User: How can a small helical binder grip a surface where greasy side chains lie among charges and exposed loop backbone? The target is a SnoaL-like domain-containing protein from Bacteroidota.

Target sequence: MRITSFPTLALALLMLFACNQGKDAENKMEKNEGLEIAKKELLISTVETYIKGIKERDFSIIPYAEKVTMRTPFTKNGTKIQLKGKEALFNEWWKPLLLTPNAKEVVFKVTDYYFNESLTSIVVESVVTDYNAEPPAIVYVAERFTLNEAGEIIDQINHIDVRDVLTPGWSEK

Starting binder: NDSKAKVSFITYFLVGIALNKIKRESGGKPPSKEEIEDVVKKAKKKFNLSDKQVEKLIKFFLKNQ

Expert: It must bury the greasy groups without stranding the polar ones. All structures and outcomes here are computed, not measured. Each candidate is compared with the reference, the best binder so far.

User: Binder Tyr12 rests on target Thr100 and Pro101, and binder Phe60 on Leu99 and Pro101. Is it true that Tyr12Thr with Phe60Tyr would impair recognition?

Expert: True, predicted recognition suffers, and no reliable pose emerges. Threonine may be too small to cover the proline, though Tyr60 could also contribute.

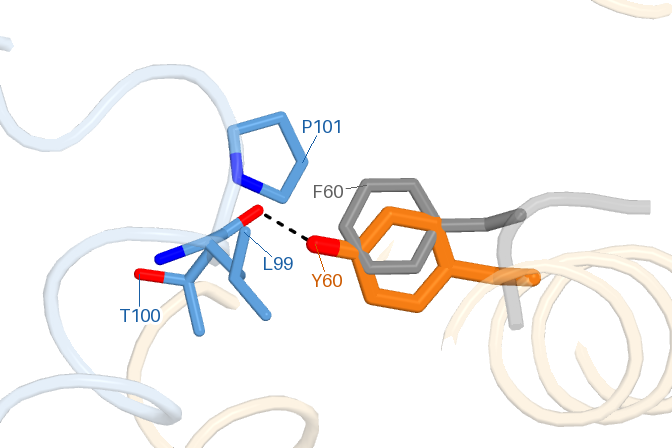
Phe60Tyr beside target Leu99, Thr100 and Pro101, with the old side chain gray, the new orange and target residues blue. Each close-up shows one of several predicted models, with close polar atoms joined by dashes; the discussion ignores those that don't recur across predictions.

User: Would Phe9Leu with Phe13Met loosen the hold? Phe9 contacts target Leu97, Thr100, Ala103, Val106 and Asp130; Phe13 contacts Trp93, Pro96 and Leu97.

Expert: Yes, the modelled hold loosens, leaving the placement uncertain. Both replacements are hydrophobic, so ring size and shape probably matter.

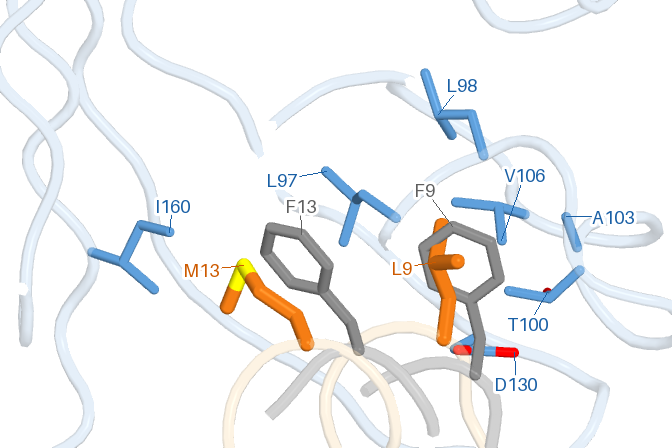
Phe9Leu and Phe13Met near target Leu97, Val106 and Asp130.

User: Binder Ser8 grazes the target around Ala133, and Asn20 hydrogen-bonds to target Glu92. Which way does binding move with Ser8Pro and Asn20Gln?

Expert: Upward, by prediction, and this becomes the reference. Pro8 lies against target Ala133, while Gln20 hydrogen-bonds to the Asn91 backbone and touches Glu92 and Pro96. Binder Lys6 also meets target Asn132. A stiffer loop or glutamine's longer reach could be responsible.

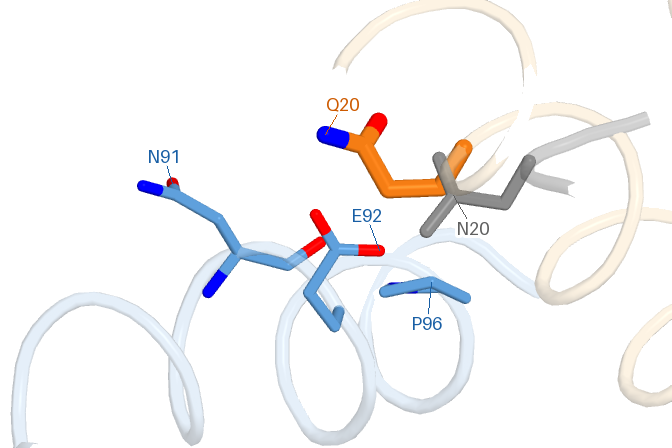
Asn20Gln with target Asn91, Glu92 and Pro96.

User: Gain, loss or neutral for Phe9Glu with Arg24Lys? Phe9 occupies the target's Leu97 and Val106 patch, and Arg24 forms a salt bridge with target Glu92.

Expert: A large predicted loss, without a dependable pose. Glutamate would probably bury a charge among greasy groups, close to the target's acidic Asp130.

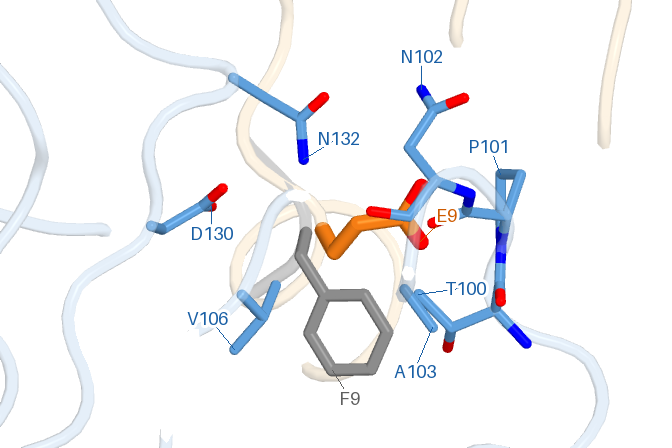
Phe9Glu overlaid on the reference pose, near target Ala103, Val106 and Asp130.

User: Besides Phe9 in its patch, binder Leu14 touches target Phe74 and Leu166, and Ile17 touches Phe74, Trp93 and Pro96. Do Phe9Met, Leu14Lys and Ile17Asp make a weaker or stronger partner?

Expert: Much weaker, the prediction suggests, and the binder finds no convincing position. Two new charges on a hydrophobic face are likely costly to strip of water.

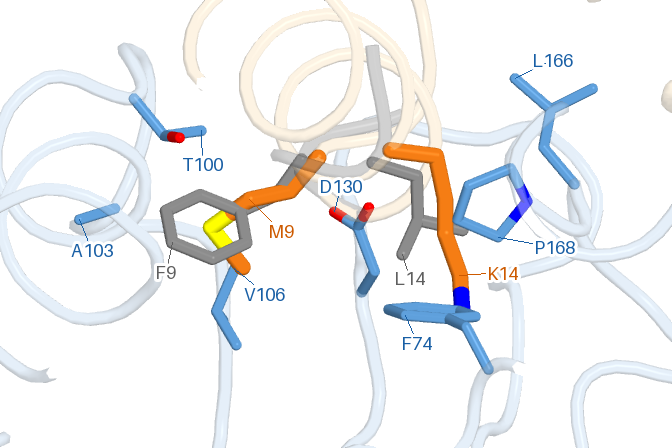
Phe9Met and Leu14Lys overlaid on the reference pose, near target Phe74, Val106 and Leu166.

User: How do Ile10Leu, Thr11Val and Leu14Ile affect the favourability of binding? Ile10 meets target Val139 and Val165, Thr11 has no lasting contact, and Leu14 meets Phe74 and Leu166.

Expert: Computed favourability goes up, and all three carry forward. Leu10 touches target Val165 and Leu166, Ile14 keeps Phe74, and Val11 has no regular partner, while binder Pro8 leaves Ala133. Subtly better hydrophobic fit is plausible, but the contacts don't establish it.

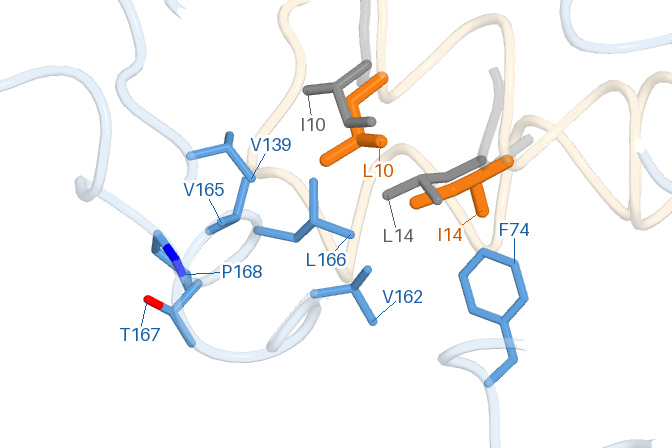
Ile10Leu and Leu14Ile among target Phe74, Val165 and Leu166.

User: Binder Arg24 pairs with target Glu92, and Phe60 covers Pro101. Arg24Glu with Phe60Ser would impair recognition: true?

Expert: True, and severely in the model, which yields no trustworthy pose. Presumably like charges now repel, and serine leaves the proline uncovered.

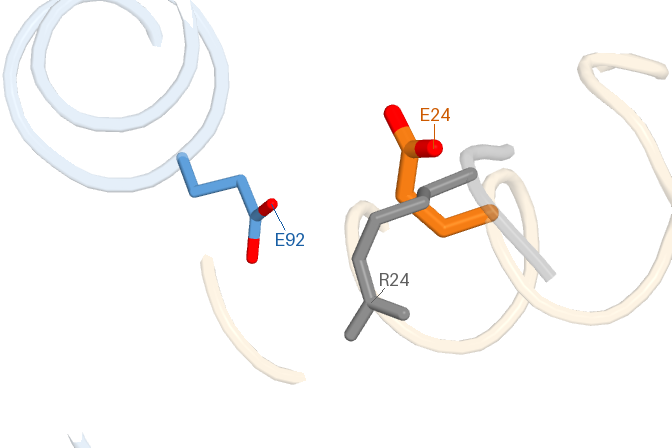
Arg24Glu beside target Glu92.

User: Would Phe13Trp with Ile14Phe loosen the hold? Phe13 sits on target Trp93, Pro96 and Leu97, and Ile14 on Phe74.

Expert: Yes, the predicted hold is far looser. Yet both keep their partners, and Trp13 adds target Ile160 and a hydrogen bond to the Trp93 backbone. The contacts don't explain the loss; the larger rings may crowd the interface.

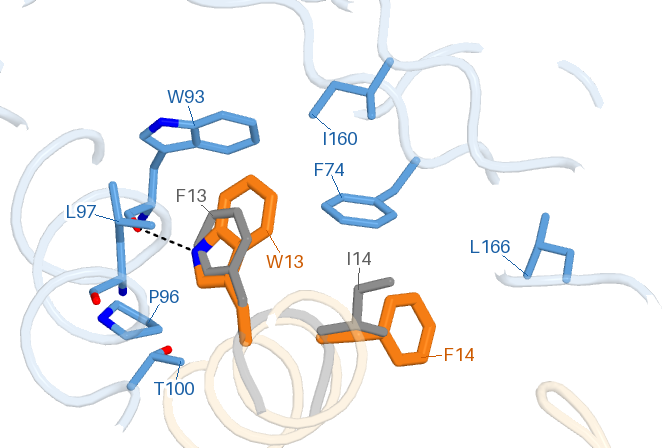
Phe13Trp and Ile14Phe against target Phe74, Trp93 and Ile160.

User: Binder Leu10 touches target Val165 and Leu166, and Arg24 bridges to Glu92. In which direction do Leu10Ile and Arg24His send binding?

Expert: Downward, as computed. Ile10 trades target Leu166 for Val139, and His24 only brushes Glu92. Being shorter and mostly uncharged, histidine probably cannot replace the salt bridge.

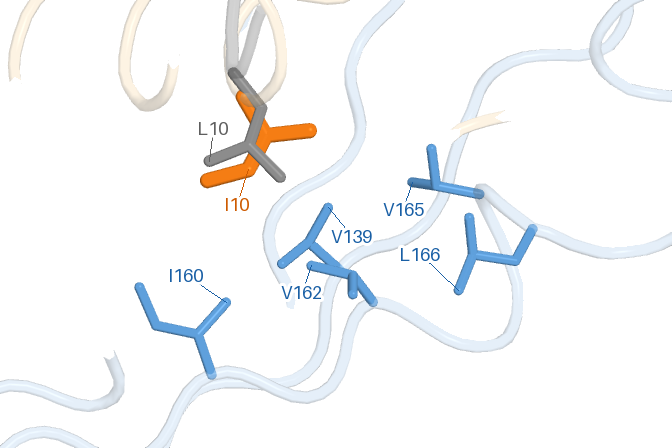
Leu10Ile near target Val139, Val165 and Leu166.

User: How would you label Phe9Glu, Arg24Lys and Phe60His together? The old residues engage the target's Leu97 patch, Glu92 and Pro101, respectively.

Expert: A heavy predicted loss, with no settled pose. The first two changes already fared badly together, so this says little about histidine.

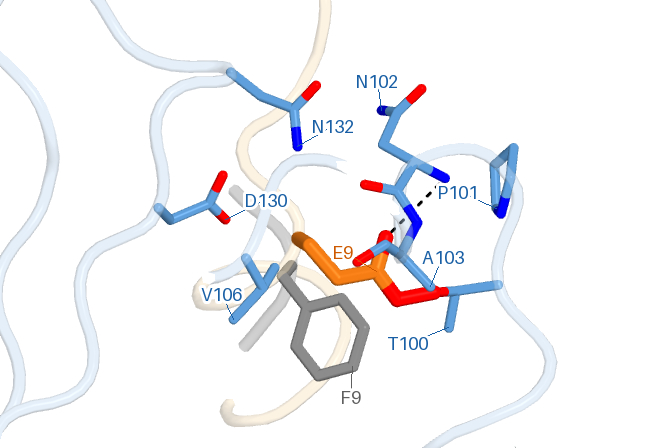
Phe9Glu near target Ala103, Val106 and Asp130.

User: Binder Lys42 has no consistent contact, and Lys46 skims target Leu166. Is the Lys42Asp, Lys46Glu candidate weaker or stronger?

Expert: Stronger, it appears from the model, making it the reference. Neither position gains a steady contact here. Binder Phe13 picks up target Phe74, and Gln20 shifts from Pro96 toward Asn91. Reducing this lysine-rich binder's positive charge may help, though the cause is unclear.

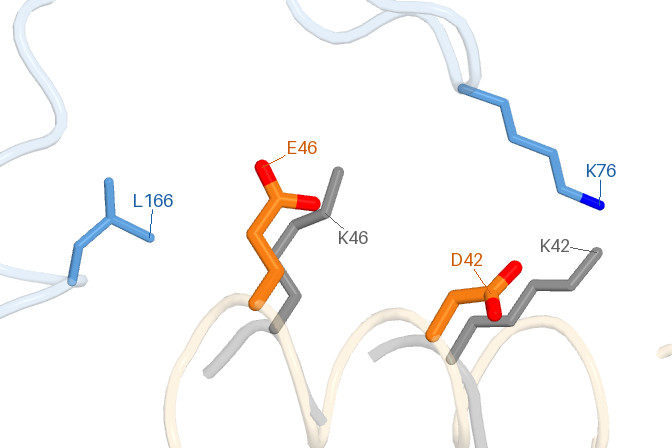
Lys42Asp and Lys46Glu with target Lys76 and Leu166.

User: What do Lys21Arg and Ile58Lys do to the favourability of binding? Lys21 hardly reaches target Glu92, and Ile58 makes no stable contact.

Expert: It rises in the prediction, and both are kept. Arg21 hydrogen-bonds to target Thr72 and the backbone of Pro73 and Phe74, and leans on Ile81, although a few packing contacts elsewhere fade. Arginine's multiple donors seem suited to that loop. Lys58 still has no partner, but its contribution cannot be separated.

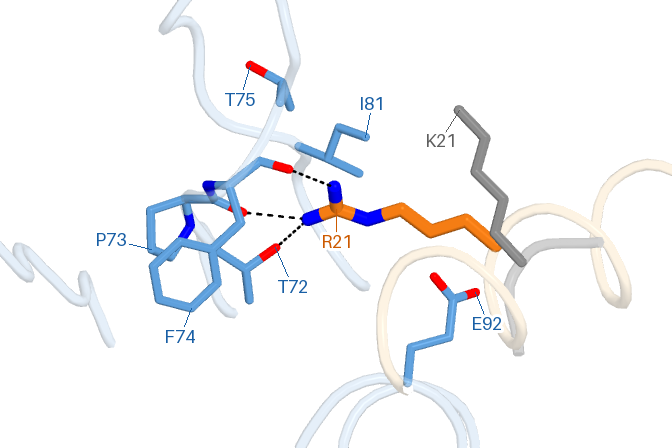
Lys21Arg with target Thr72, Pro73, Phe74 and Ile81.

User: Binder Tyr12 covers target Thr100 and Pro101, Phe13 lies among Phe74, Trp93, Pro96 and Leu97, and Phe47 meets Leu166. Is it true that Tyr12Lys, Phe13Glu and Phe47Leu would impair recognition?

Expert: True, predicted recognition falls sharply, and no pose is credible. Exchanging central rings for charges likely disrupts the hydrophobic contact.

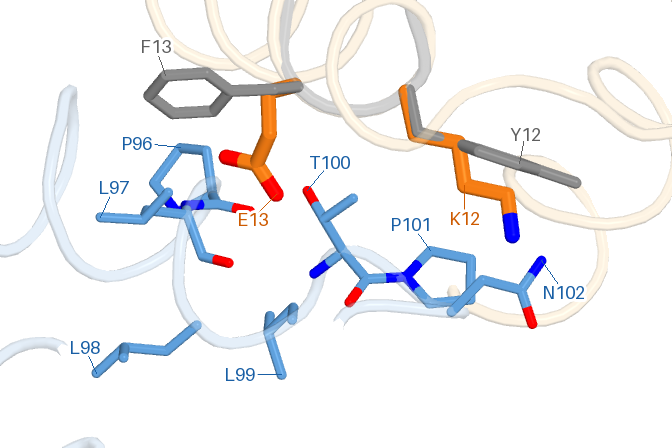
Tyr12Lys and Phe13Glu overlaid on the reference pose, near target Pro96, Leu97 and Pro101.

User: Would Val7Ile, Tyr12Trp and Ile14Leu loosen the hold? Val7 grazes target Asn132, Tyr12 touches Thr100 and Pro101, and Ile14 touches Phe74.

Expert: Yes, it is expected to loosen. All three keep the same partners, so the contacts offer no explanation.

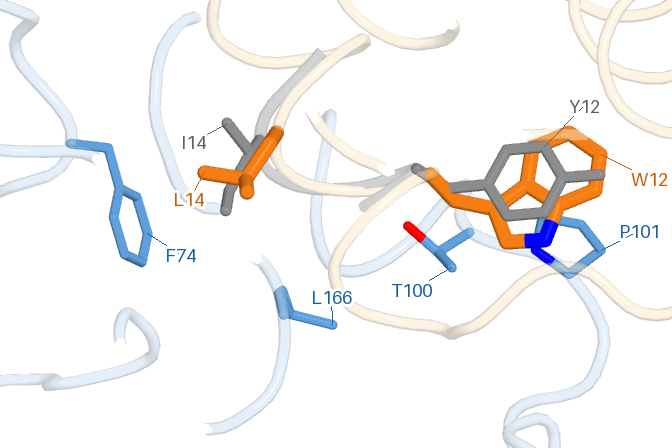
Tyr12Trp and Ile14Leu with target Phe74, Thr100 and Pro101.

User: And the direction for just Tyr12Trp and Ile14Leu, facing those same target residues?

Expert: Downward in the model, again with their partners unchanged. The loss therefore does not require Val7Ile, and one or both remaining side chains may fit less well.

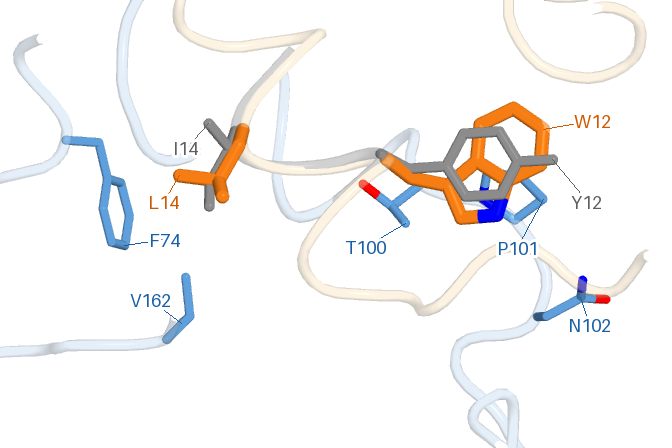
Tyr12Trp and Ile14Leu near target Phe74, Pro101 and Val162.

User: Gain, loss or neutral for Tyr12Trp with Arg24Lys? Tyr12 rests on target Thr100 and Pro101, and Arg24 pairs with Glu92.

Expert: A large computed loss, although both retain those contacts. Binder Arg21 now pairs with target Glu92 but sits near the like-charged Lys76. Binder Phe13 loses target Phe74, and Glu25 takes over a salt bridge to Lys76 that Asp42 makes in the reference. This rearrangement may be the cost.

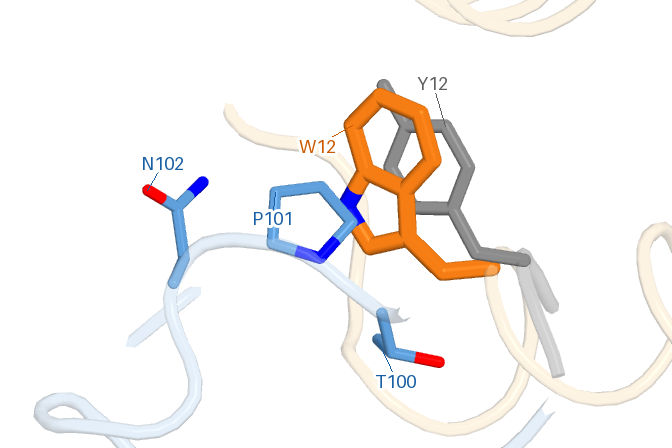
Tyr12Trp beside target Thr100, Pro101 and Asn102.

User: Which design is best overall, and what does this target want?

Expert: The reference completed by Lys21Arg and Ile58Lys, which has a confidently modelled interface and is predicted to bind far better than the start.

Final binder: NDSKAKVPFLVYFIVGIALQRIKRESGGKPPSKEEIEDVVKDAKKEFNLSDKQVEKLKKFFLKNQ

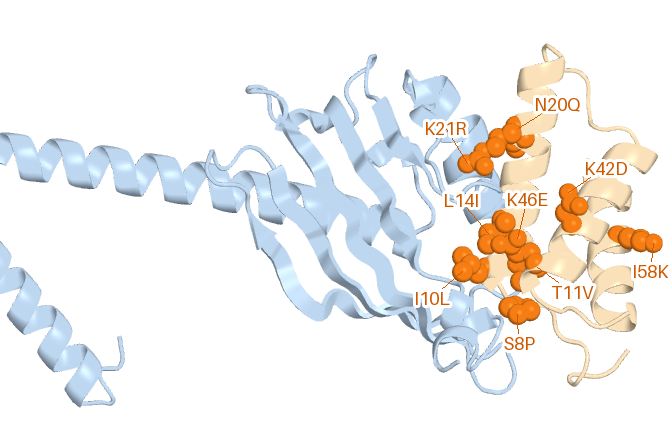
The final complex, with the target pale blue, the binder pale orange and the changed side chains as orange spheres.

The predictions favor a hydrophobic face on the binder's first helix: Phe9 against target Leu97 and Val106, Phe13 against Trp93 and Pro96, Tyr12 on Pro101, and aliphatic Leu10, Ile14 and Ile17 toward Val139 and Phe74. Binder Phe47 and Phe60 flank it, on target Leu166 and Pro101.

At the edge, they favor long polar side chains: binder Gln20 and Arg24 by target Glu92, Arg21 at the Thr72 to Phe74 stretch, and Asp42 near Lys76. They disfavor charges in the hydrophobic face, shrinking its rings, tryptophan at 12 or 13, and replacing Arg24. Since every candidate combines changes, these preferences are inferred from groups.